The starting design is an 84-residue helical minibinder that lies against a bacterial acylneuraminate cytidylyltransferase, spanning a helical patch and a neighbouring loop of this target.

Target sequence: MKNICIIPARGGSKRIPKKNIVDFYGKPLIAHTIEAAIKANLFGDDIYVSSDSEEILATVDNYKDKGVKKILRPASLSGDNATLEDASIHLLETVDKDFDYLCMLMPNCPLRNEEDIKASFKLIVKNKVNTLMSVTDHYWLEPFWALEEKDGSLDFFFGRKYLTDSKKLPKVYCPSGAVRWVKANNFLKEKKYYGKDLIKYVIPFERGADIDTYDDLELAKKLYKIL

Starting binder sequence: SIKDEDLKYFLYFFVRAFRYMPKPVVTDSDFNNAKWFLRAAIKYLRKAKAKNPEEARRFFEKVADVFSDESARYLIEESRKVVQ

Predicted starting complex, target first:
């Protein structure tokens, strides 16, 4: 089975400048994701860091002997409106090879490890589906009870029909960038990381943290020590 | 990895409580939210202790060591009472 991995890492970040290369326990943040992809042992020489930033791509040179490659993304695919699908299509169209599965790993999830990648791969293969997404549980904080503030007043964003015992509500999950899998040929056709046959990999919250702010970074450092 | 499900829930709710205790400003609403999540965390720590008291104590001491700053002190002190 031939698999390809994309680590999409744009250079622009507003809340943590150069987030993908900030220090996280003695190496760039992205290095933890690169090393997890290597340790998963599912991709051979087909681990790609996709970036518009030459500085981010320079970090890949430390992993060249491990088969990690870099791909420079056009500016048109790196702005605020560009999608992860755009970056992944660009990769697949640039690499002249056939793959069975595409794996996407967000570098702002440094605590996701090789076991998450391996376990989620086993799941998509076992279930014979086209798409898998890592998700986190909301536990007892019901998304159906979200409040919207309008004109100084609060109301239920989803309306009042969900004001019932939480045990009677549908089970829902939050998407995570920790790991996503797609069948490569289906992805080239549908151009989406999700579809009718999307299944979940539930990542424990302590490994699924997304880093956006300095507070997220400090909390992730604490979780790293516990794990 | 954390193998005990109750210790996972303890950590989850403890972290939720901690996020309401940021320096430099903690409002009364933030502190009330932190206490709410802490009560949930304590519930799961008790459940973990009932299954394996030594594992629960060891895991708690790891959390206490990592969350050692002043902003976590209240949360740690209340949780420690559970595993004493």
């Amino acid at each position: 089975m031939k698999n390809i991995c994309i680590i999409p890492a744009r250079g622009g970040s507003k809340r943590i400048p150069k987030k993908n290369i900030v220090d996280f326990y003695g190496k760039p943040l992205i290095a933890h994701t690169i090393e997890a992809a290597i340790k998963a042992n599912l991709f051979g020489d087909d681990i790609y860091v996709s970036s518009d930033s030459e500085e981010i791509l320079a970090t890949v040179d430390n992993y060249k002997d491990k088969g990690v490659k870099k791909i420079l993304r056009p500016a048109s695919l790196s702005g605020d409106n560009a999608t992860l699908e755009d970056a992944s299509i660009h990769l697949l169209e640039t690499v002249d090879k056939d793959f069975d599965y595409l794996c996407m790993l967000m570098p702002n999830c440094p605590l996701r490890n090789e076991e998450d990648i391996k376990a989620s791969f086993k799941l998509i293969v076992k279930n014979k589906v086209n798409t898998l997404m890592s998700v986190t549980d909301h536990y007892w904080l019901e998304p159906f009870w979200a409040l919207e503030e309008k004109d100084g007043s609060l109301d239920f964003f989803f309306g009042r029909k969900y004001l019932t015992d939480s045990k009677k509500l549908p089970k829902v999950y939050c998407p995570s960038g920790a790991v996503r899998w797609v069948k490569a040929n289906n992805f080239l056709k549908e151009k989406k990381y999700y579809g009718k046959d999307l299944i979940k990999y539930v990542i424990p919250f302590e490994r699924g943290a997304d880093i956006d702010t300095y507070d997220d970074l400090e909390l992730a450092k604490k979780l790293y020590k516990i794990l | 990895s954390i193998k005990d499900e109750d210790l996972k829930y303890f950590l989850y709710f403890f972290v939720r409580a901690f996020r309401y205790m940021p320096k430099p400003v903690v409002t009364d609403s933030d502190f009330n939210n932190a206490k709410w999540f802490l009560r949930a965390a304590i519930k799961y720590l008790r459940k973990a202790k009932a299954k394996n008291p030594e594992e629960a104590r060891r895991f708690f001491e790891k959390v206490a060591d990592v969350f050692s700053d002043e902003s976590a002190r209240y949360l740690i002190e209340e949780s420690r009472k559970v595993v004493q």

The binder's first helix supplies much of the interface. Its L11, Y12 and V15 gather around the target's F205, its Y9 and F13 rest on Y139 and W140 in the target's loop, and its R19 forms a salt bridge with target D216. From the second helix, binder F37 also reaches W140. The binder's third helix and the loop after it bring F59, K62, V66 and F67 against target I226, while binder D69 pairs with target K222.

All the structures and binding effects described here are computed, so they are plausible estimates and not measurements. Each variant makes one or more swaps in the best binder so far, called the parent, and is compared with it.

Q: What does F37Y do in the second helix?

A: Predicted binding is essentially unchanged, and the starting design stays the parent. The phenylalanine rests on the target's W140, whereas the tyrosine, with its added hydroxyl, leaves W140 and only grazes target L141. This suggests that the contact between the two rings can be given up at little cost.

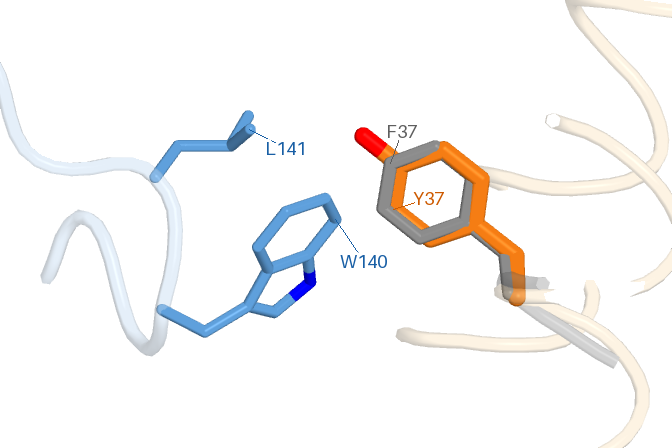
F37Y beside target W140 and L141, with the old side chain in gray, the new one in orange and the target's residues in blue. The close-ups each come from a single predicted structure, whose polar contacts are dashed; a bond that most other predictions lack is treated as absent in the text.

Q: How does K8F/F37I fare?

A: It ranks worse. In the first helix, binder K8 only skims the target, while F8 settles against target Y139, F205 and E206. Meanwhile I37 has no lasting contact to replace the one with target W140, and binder I2 loses target L227. The new aromatic contacts evidently do not make the pair worthwhile, though either swap could be responsible.

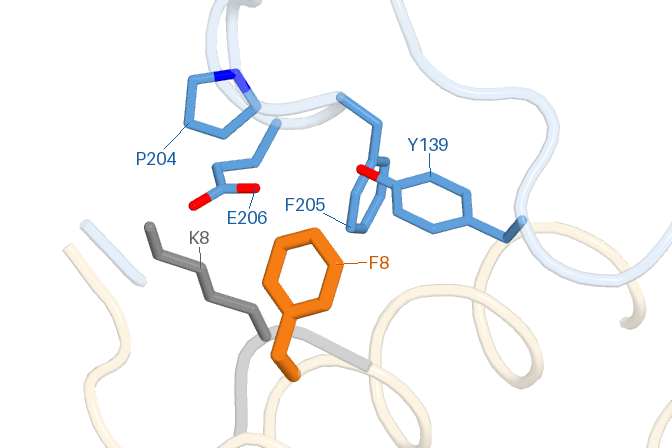
K8F with target Y139, P204, F205 and E206.

Q: What happens with F67S, in the loop after the third helix?

A: Computed binding goes down sharply. The parent's F67 lies against target L219, K222 and I226, whose aliphatic carbons offer a greasy surface for a ring. With serine there, the binder cannot be placed reliably on the target. A small polar side chain probably leaves this surface uncovered, and because the swap comes alone, it points to F67 as an anchor.

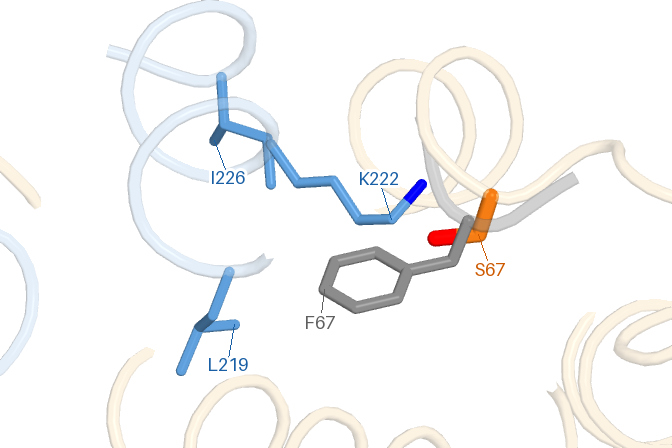
F67S with target L219, K222 and I226.

Q: What about R16K in the first helix?

A: The variant ranks about level with the parent and is not kept. Arginine lies against the target's L141, and the shorter lysine just brushes it. Both are flexible and positively charged, and the closer contact of arginine seems to add little.

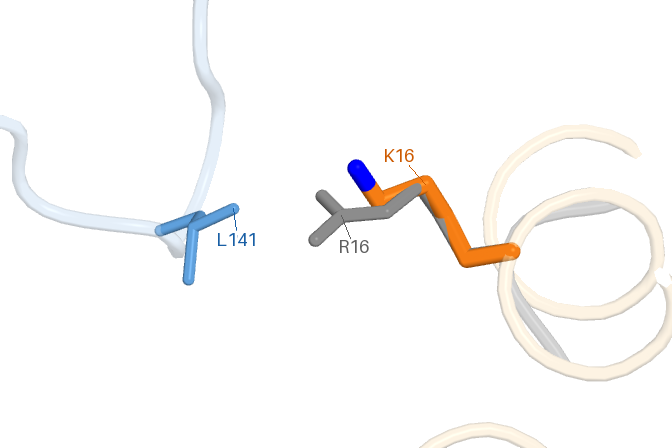
R16K next to target L141.

Q: How does F67D compare with the parent?

A: Predicted affinity decreases greatly. The ring that covered target L219, K222 and I226 is gone, and no dependable bound arrangement emerges. Aspartate might in principle pair with K222, but it is short and costly to strip of water. Taken with the serine result, this suggests that the site needs nonpolar bulk more than a complementary charge.

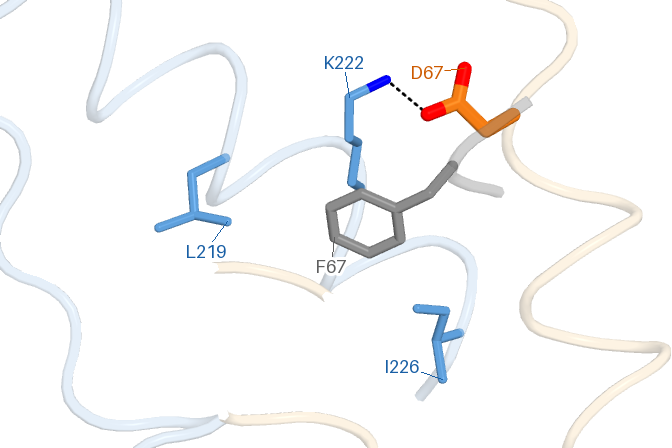
F67D with target L219, K222 and I226.

Q: What comes of I2Y/R19H?

A: Predicted binding is reduced. Near the binder's N terminus, I2 rests on target E206 and L227, and tyrosine trades that for a hydrogen bond to E206. In the first helix, H19 keeps neither arginine's salt bridge to target D216 nor its contact with target L219, and binder F67 loses L219 too. Histidine is shorter and mostly uncharged, so the missing salt bridge is a plausible cause, but the swaps are not tested separately.

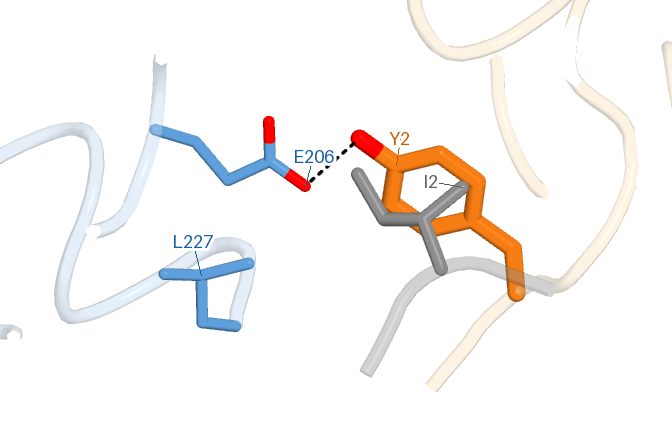
I2Y near target E206 and L227.

Q: Where does Y12V/F67L land?

A: It ranks worse than the parent. Binder V12 still meets target Y139 and F205, but L67 retains only K222, letting go of target L219 and I226. Binder L11 also loses I226, and the backbone hydrogen bond from binder V66 to K222 disappears. Binder R16 gains a hydrogen bond to the backbone of target H138 and a contact with Y139, apparently too little to offset exchanging two rings for smaller side chains.

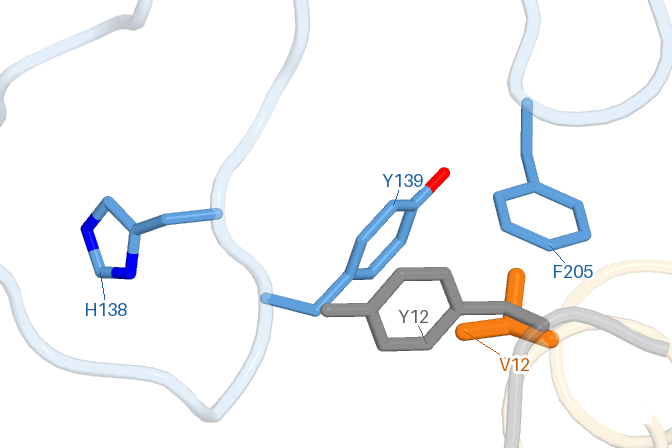
Y12V with target H138, Y139 and F205.

Q: What is the effect of A40K in the second helix?

A: Computed binding goes up, and this variant becomes the parent. Neither alanine nor lysine makes a persistent contact with the target here, and binder F13 actually loses its contact with target W140. The gain belongs to this single swap, but the contacts do not explain it.

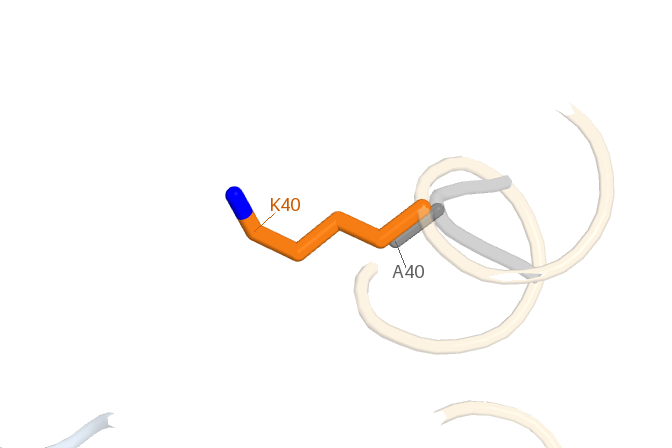
A40K on the binder, with no target residue near enough to be drawn.

Q: How does S1Y/K8D/K62R turn out?

A: Predicted affinity decreases. Binder Y1 leans on target R207, which serine hardly reached. D8 hydrogen-bonds to target Y139 and touches P204, but it also brings a negative charge close to target E206. R62 keeps the hydrogen bond to the backbone of target I226 without lysine's snug fit against that residue. Elsewhere, binder Y9 gains a hydrogen bond to target D137 and F13 regains target W140, while F67 loses target L219. Charge repulsion and looser nonpolar contact may together outweigh the additions.

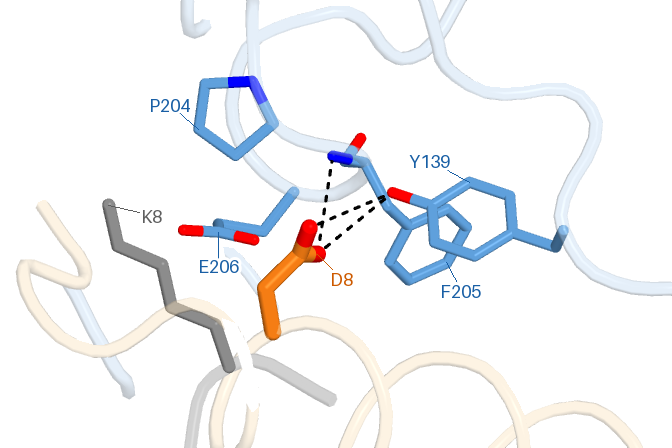
K8D with target Y139, P204, F205 and E206.

Q: What does L11F change in the first helix?

A: It ranks worse. Leucine sits against the target's F205 and I226, and phenylalanine keeps both while reaching L223. Binder F13, R16 and F18 pick up contacts as well, yet F67 comes away from I226. The larger ring may crowd that anchor, a reminder that more contacts need not mean a better fit.

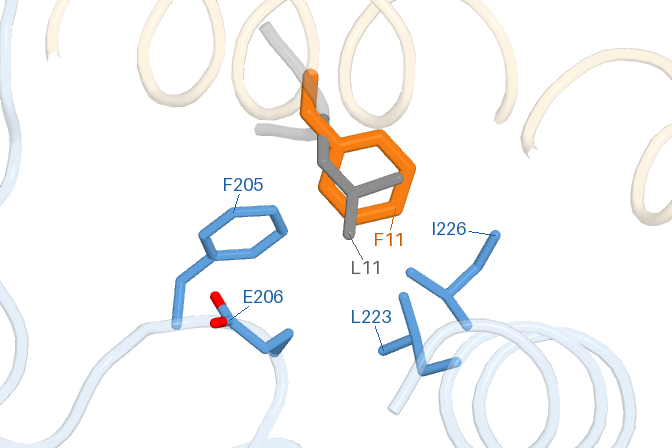
L11F among target F205, E206, L223 and I226.

Q: And L11A/F37M/F67E?

A: Predicted binding is severely reduced, and the complex is too uncertain for new contacts to be read. The swaps replace the leucine on target F205 and I226, the ring on target W140, and the ring on target L219, K222 and I226. Given the serine and aspartate results, glutamate at binder position 67 is a likely cause, although the other swaps may contribute.

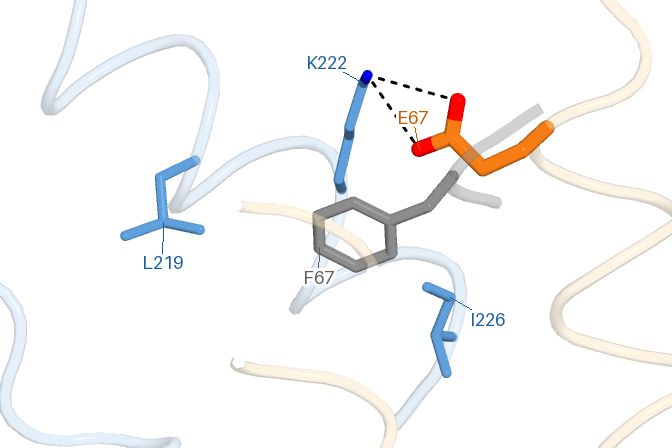
F67E with target L219, K222 and I226.

Q: What follows from R19M/V66I/D69P?

A: Computed binding goes down. Binder M19 lies on target L219 but cannot form arginine's salt bridge with D216. I66 touches target K222, K225 and I226 as valine did, but without the backbone hydrogen bond to K222. P69 gives up the faint contact that aspartate has with K222 in this parent and constrains the loop's backbone. The lost polar interactions could account for the drop, with no single swap isolated.

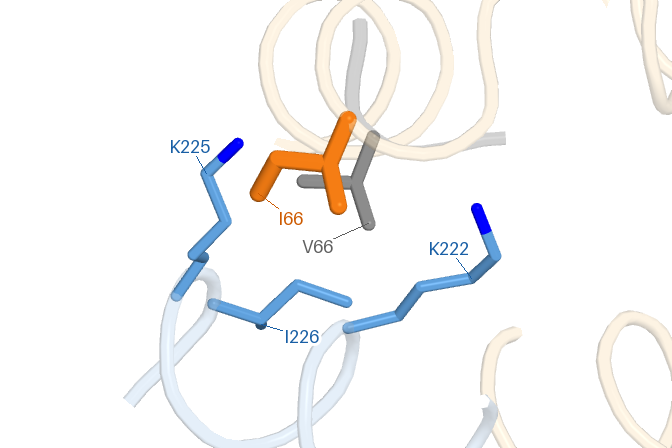
V66I with target K222, K225 and I226.

Q: How does the binder respond to Y12K/R19S/K62F?

A: It ranks far worse, with no trustworthy placement on the target. In the parent, Y12 rests on target F205, R19 pairs with target D216, and K62 lies along target I226 and hydrogen-bonds to its backbone. The swaps remove a ring, a charge and a hydrogen-bond donor at separate places, which may be more than the interface can absorb at once.

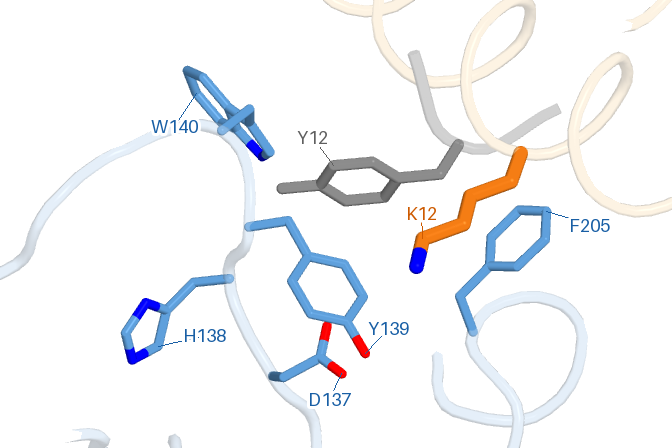
Y12K with target D137, H138, Y139, W140 and F205.

Q: What results from L11V/F67I?

A: Predicted affinity decreases. The shorter V11 only grazes target F205, L223 and I226, and I67 holds I226 but loses target L219 and K222. Binder V15 slips off F205 as well. A new salt bridge from binder K8 to target E206 and a contact from binder V63 to I226 do not compensate. Both swaps remain hydrophobic, so reach and shape appear to matter too.

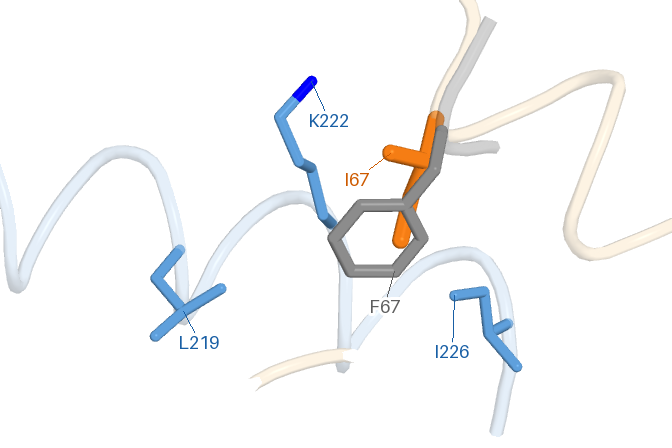
F67I with target L219, K222 and I226.

Q: What does K8R/R16E do?

A: Predicted binding is improved, and both swaps join A40K in the parent. Where lysine made only glancing contact, R8 lies along target P204, F205 and E206 and forms a salt bridge with E206, despite the like charge of target R207 nearby. Binder R16 touches target W140 in the outgoing parent, whereas E16 has no stable partner. Binder F13 returns to W140, while V15 loses target F205 and F67 loses target L219. Arginine's reach and broad charged tip offer a likely explanation, though E16 may share the credit.

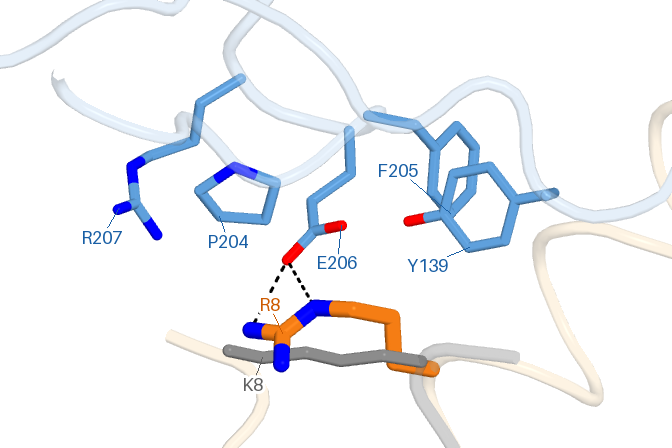
K8R with target Y139, P204, F205, E206 and R207.

Q: How does L11V/V63Y compare?

A: Computed binding goes down a long way. Binder V11 keeps target F205 but loses I226, which Y63 in the third helix now presses against more fully than valine did. Binder R8 loses F205, although V15 regains it and S1 hydrogen-bonds to target R207. A bulkier residue at position 63 does not seem to substitute for leucine's reach, and it may add strain of its own.

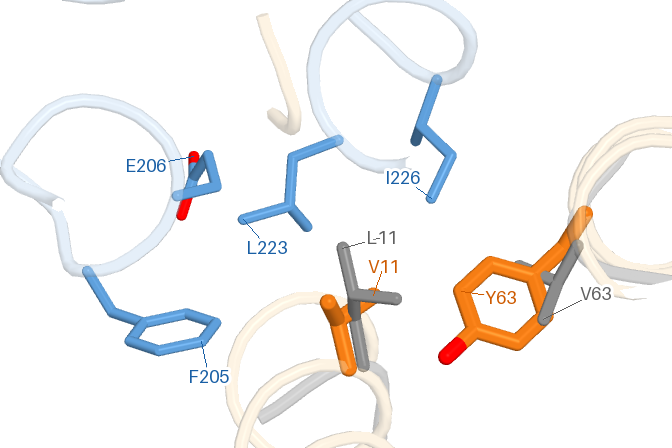
L11V and V63Y with target F205, E206, L223 and I226.

Q: What happens with F18W/V63F/V66Q?

A: The variant ranks worse. In the first helix, W18 adds target E218 to the existing contact with K222. F63 hardly meets target I226, much like valine, and Q66 preserves valine's contacts and backbone hydrogen bond. The losses appear elsewhere: binder L11 and F67 both leave I226, and R8 leaves target F205 as V15 returns to it. The larger side chains may be nudging the central hydrophobic residues out of place.

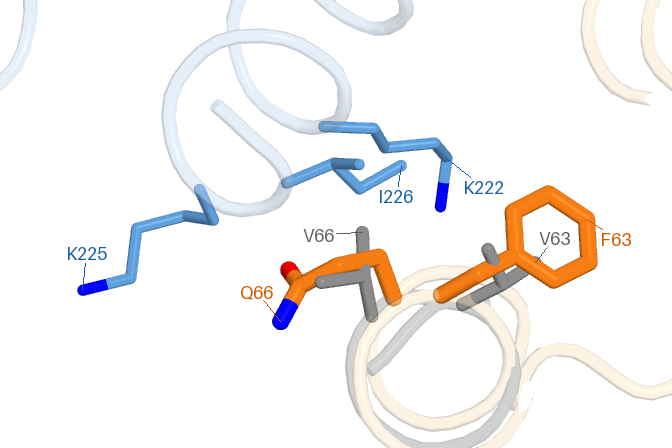
V66Q and V63F with target K222, K225 and I226.

Q: How does Y9K/F18Y/S68N fare?

A: Predicted affinity increases, and all three swaps are kept. Binder K9 rests on target Y139 as tyrosine did, Y18 has only a light touch on target K222, and loop residue 68 makes no sustained contact before or after. Around the target's loop, binder E5 gains a hydrogen bond to Y139, Y12 gains one to W140, and F13 settles against Y139, while binder W36 leaves W140. A better seating of the first helix may explain the gain, but it cannot be assigned to one swap.

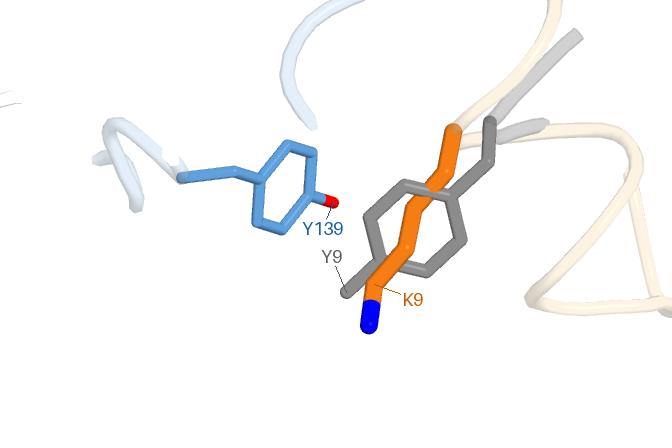
Y9K beside target Y139.

Q: Which design is best overall?

A: It is the one carrying K8R/Y9K/R16E/F18Y/A40K/S68N. It ranks far better than the starting design, and its interface is predicted with confidence.

Final binder sequence: SIKDEDLRKFLYFFVEAYRYMPKPVVTDSDFNNAKWFLRKAIKYLRKAKAKNPEEARRFFEKVADVFNDESARYLIEESRKVVQ

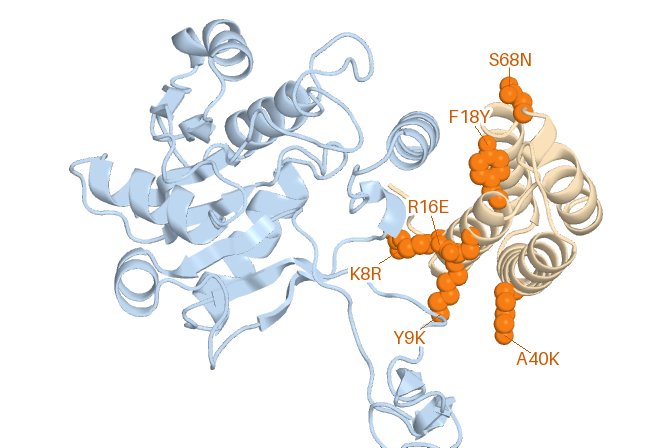
The whole final complex, with the target in pale blue, the binder in pale orange and the side chains that differ from the start as orange spheres.

Q: What does this target want from a binder?

A: The predictions favor a closely fitted hydrophobic cover over the target's F205, L219, I226 and the stem of K222. The clearest preference is phenylalanine at binder position 67. Leucine suits position 11, where phenylalanine ranks worse and smaller residues appear only in combinations that rank worse. Binder F59, K62 and V66 complete the cover of I226, and the aromatic Y12 and F13 meet the target's Y139 and W140.

Around this centre, the favored designs have arginine at binder position 8 facing target E206, with hydrogen bonds from binder E5 and Y12 to the target's loop in the best one, though this evidence comes from combined swaps. Lysine at position 40 helps for no visible reason. Keeping R19 is prudent, since every variant replacing it ranks worse, but those all carry other swaps, and its salt bridge is not among the final contacts. Position 16 tolerates change, and position 37 accepts tyrosine.

The predictions argue most strongly against small polar or acidic residues at binder position 67. More tentatively, they disfavor leucine or isoleucine there, an acid at position 8, large rings at position 63, and added bulk that draws L11 or F67 away from the target's I226.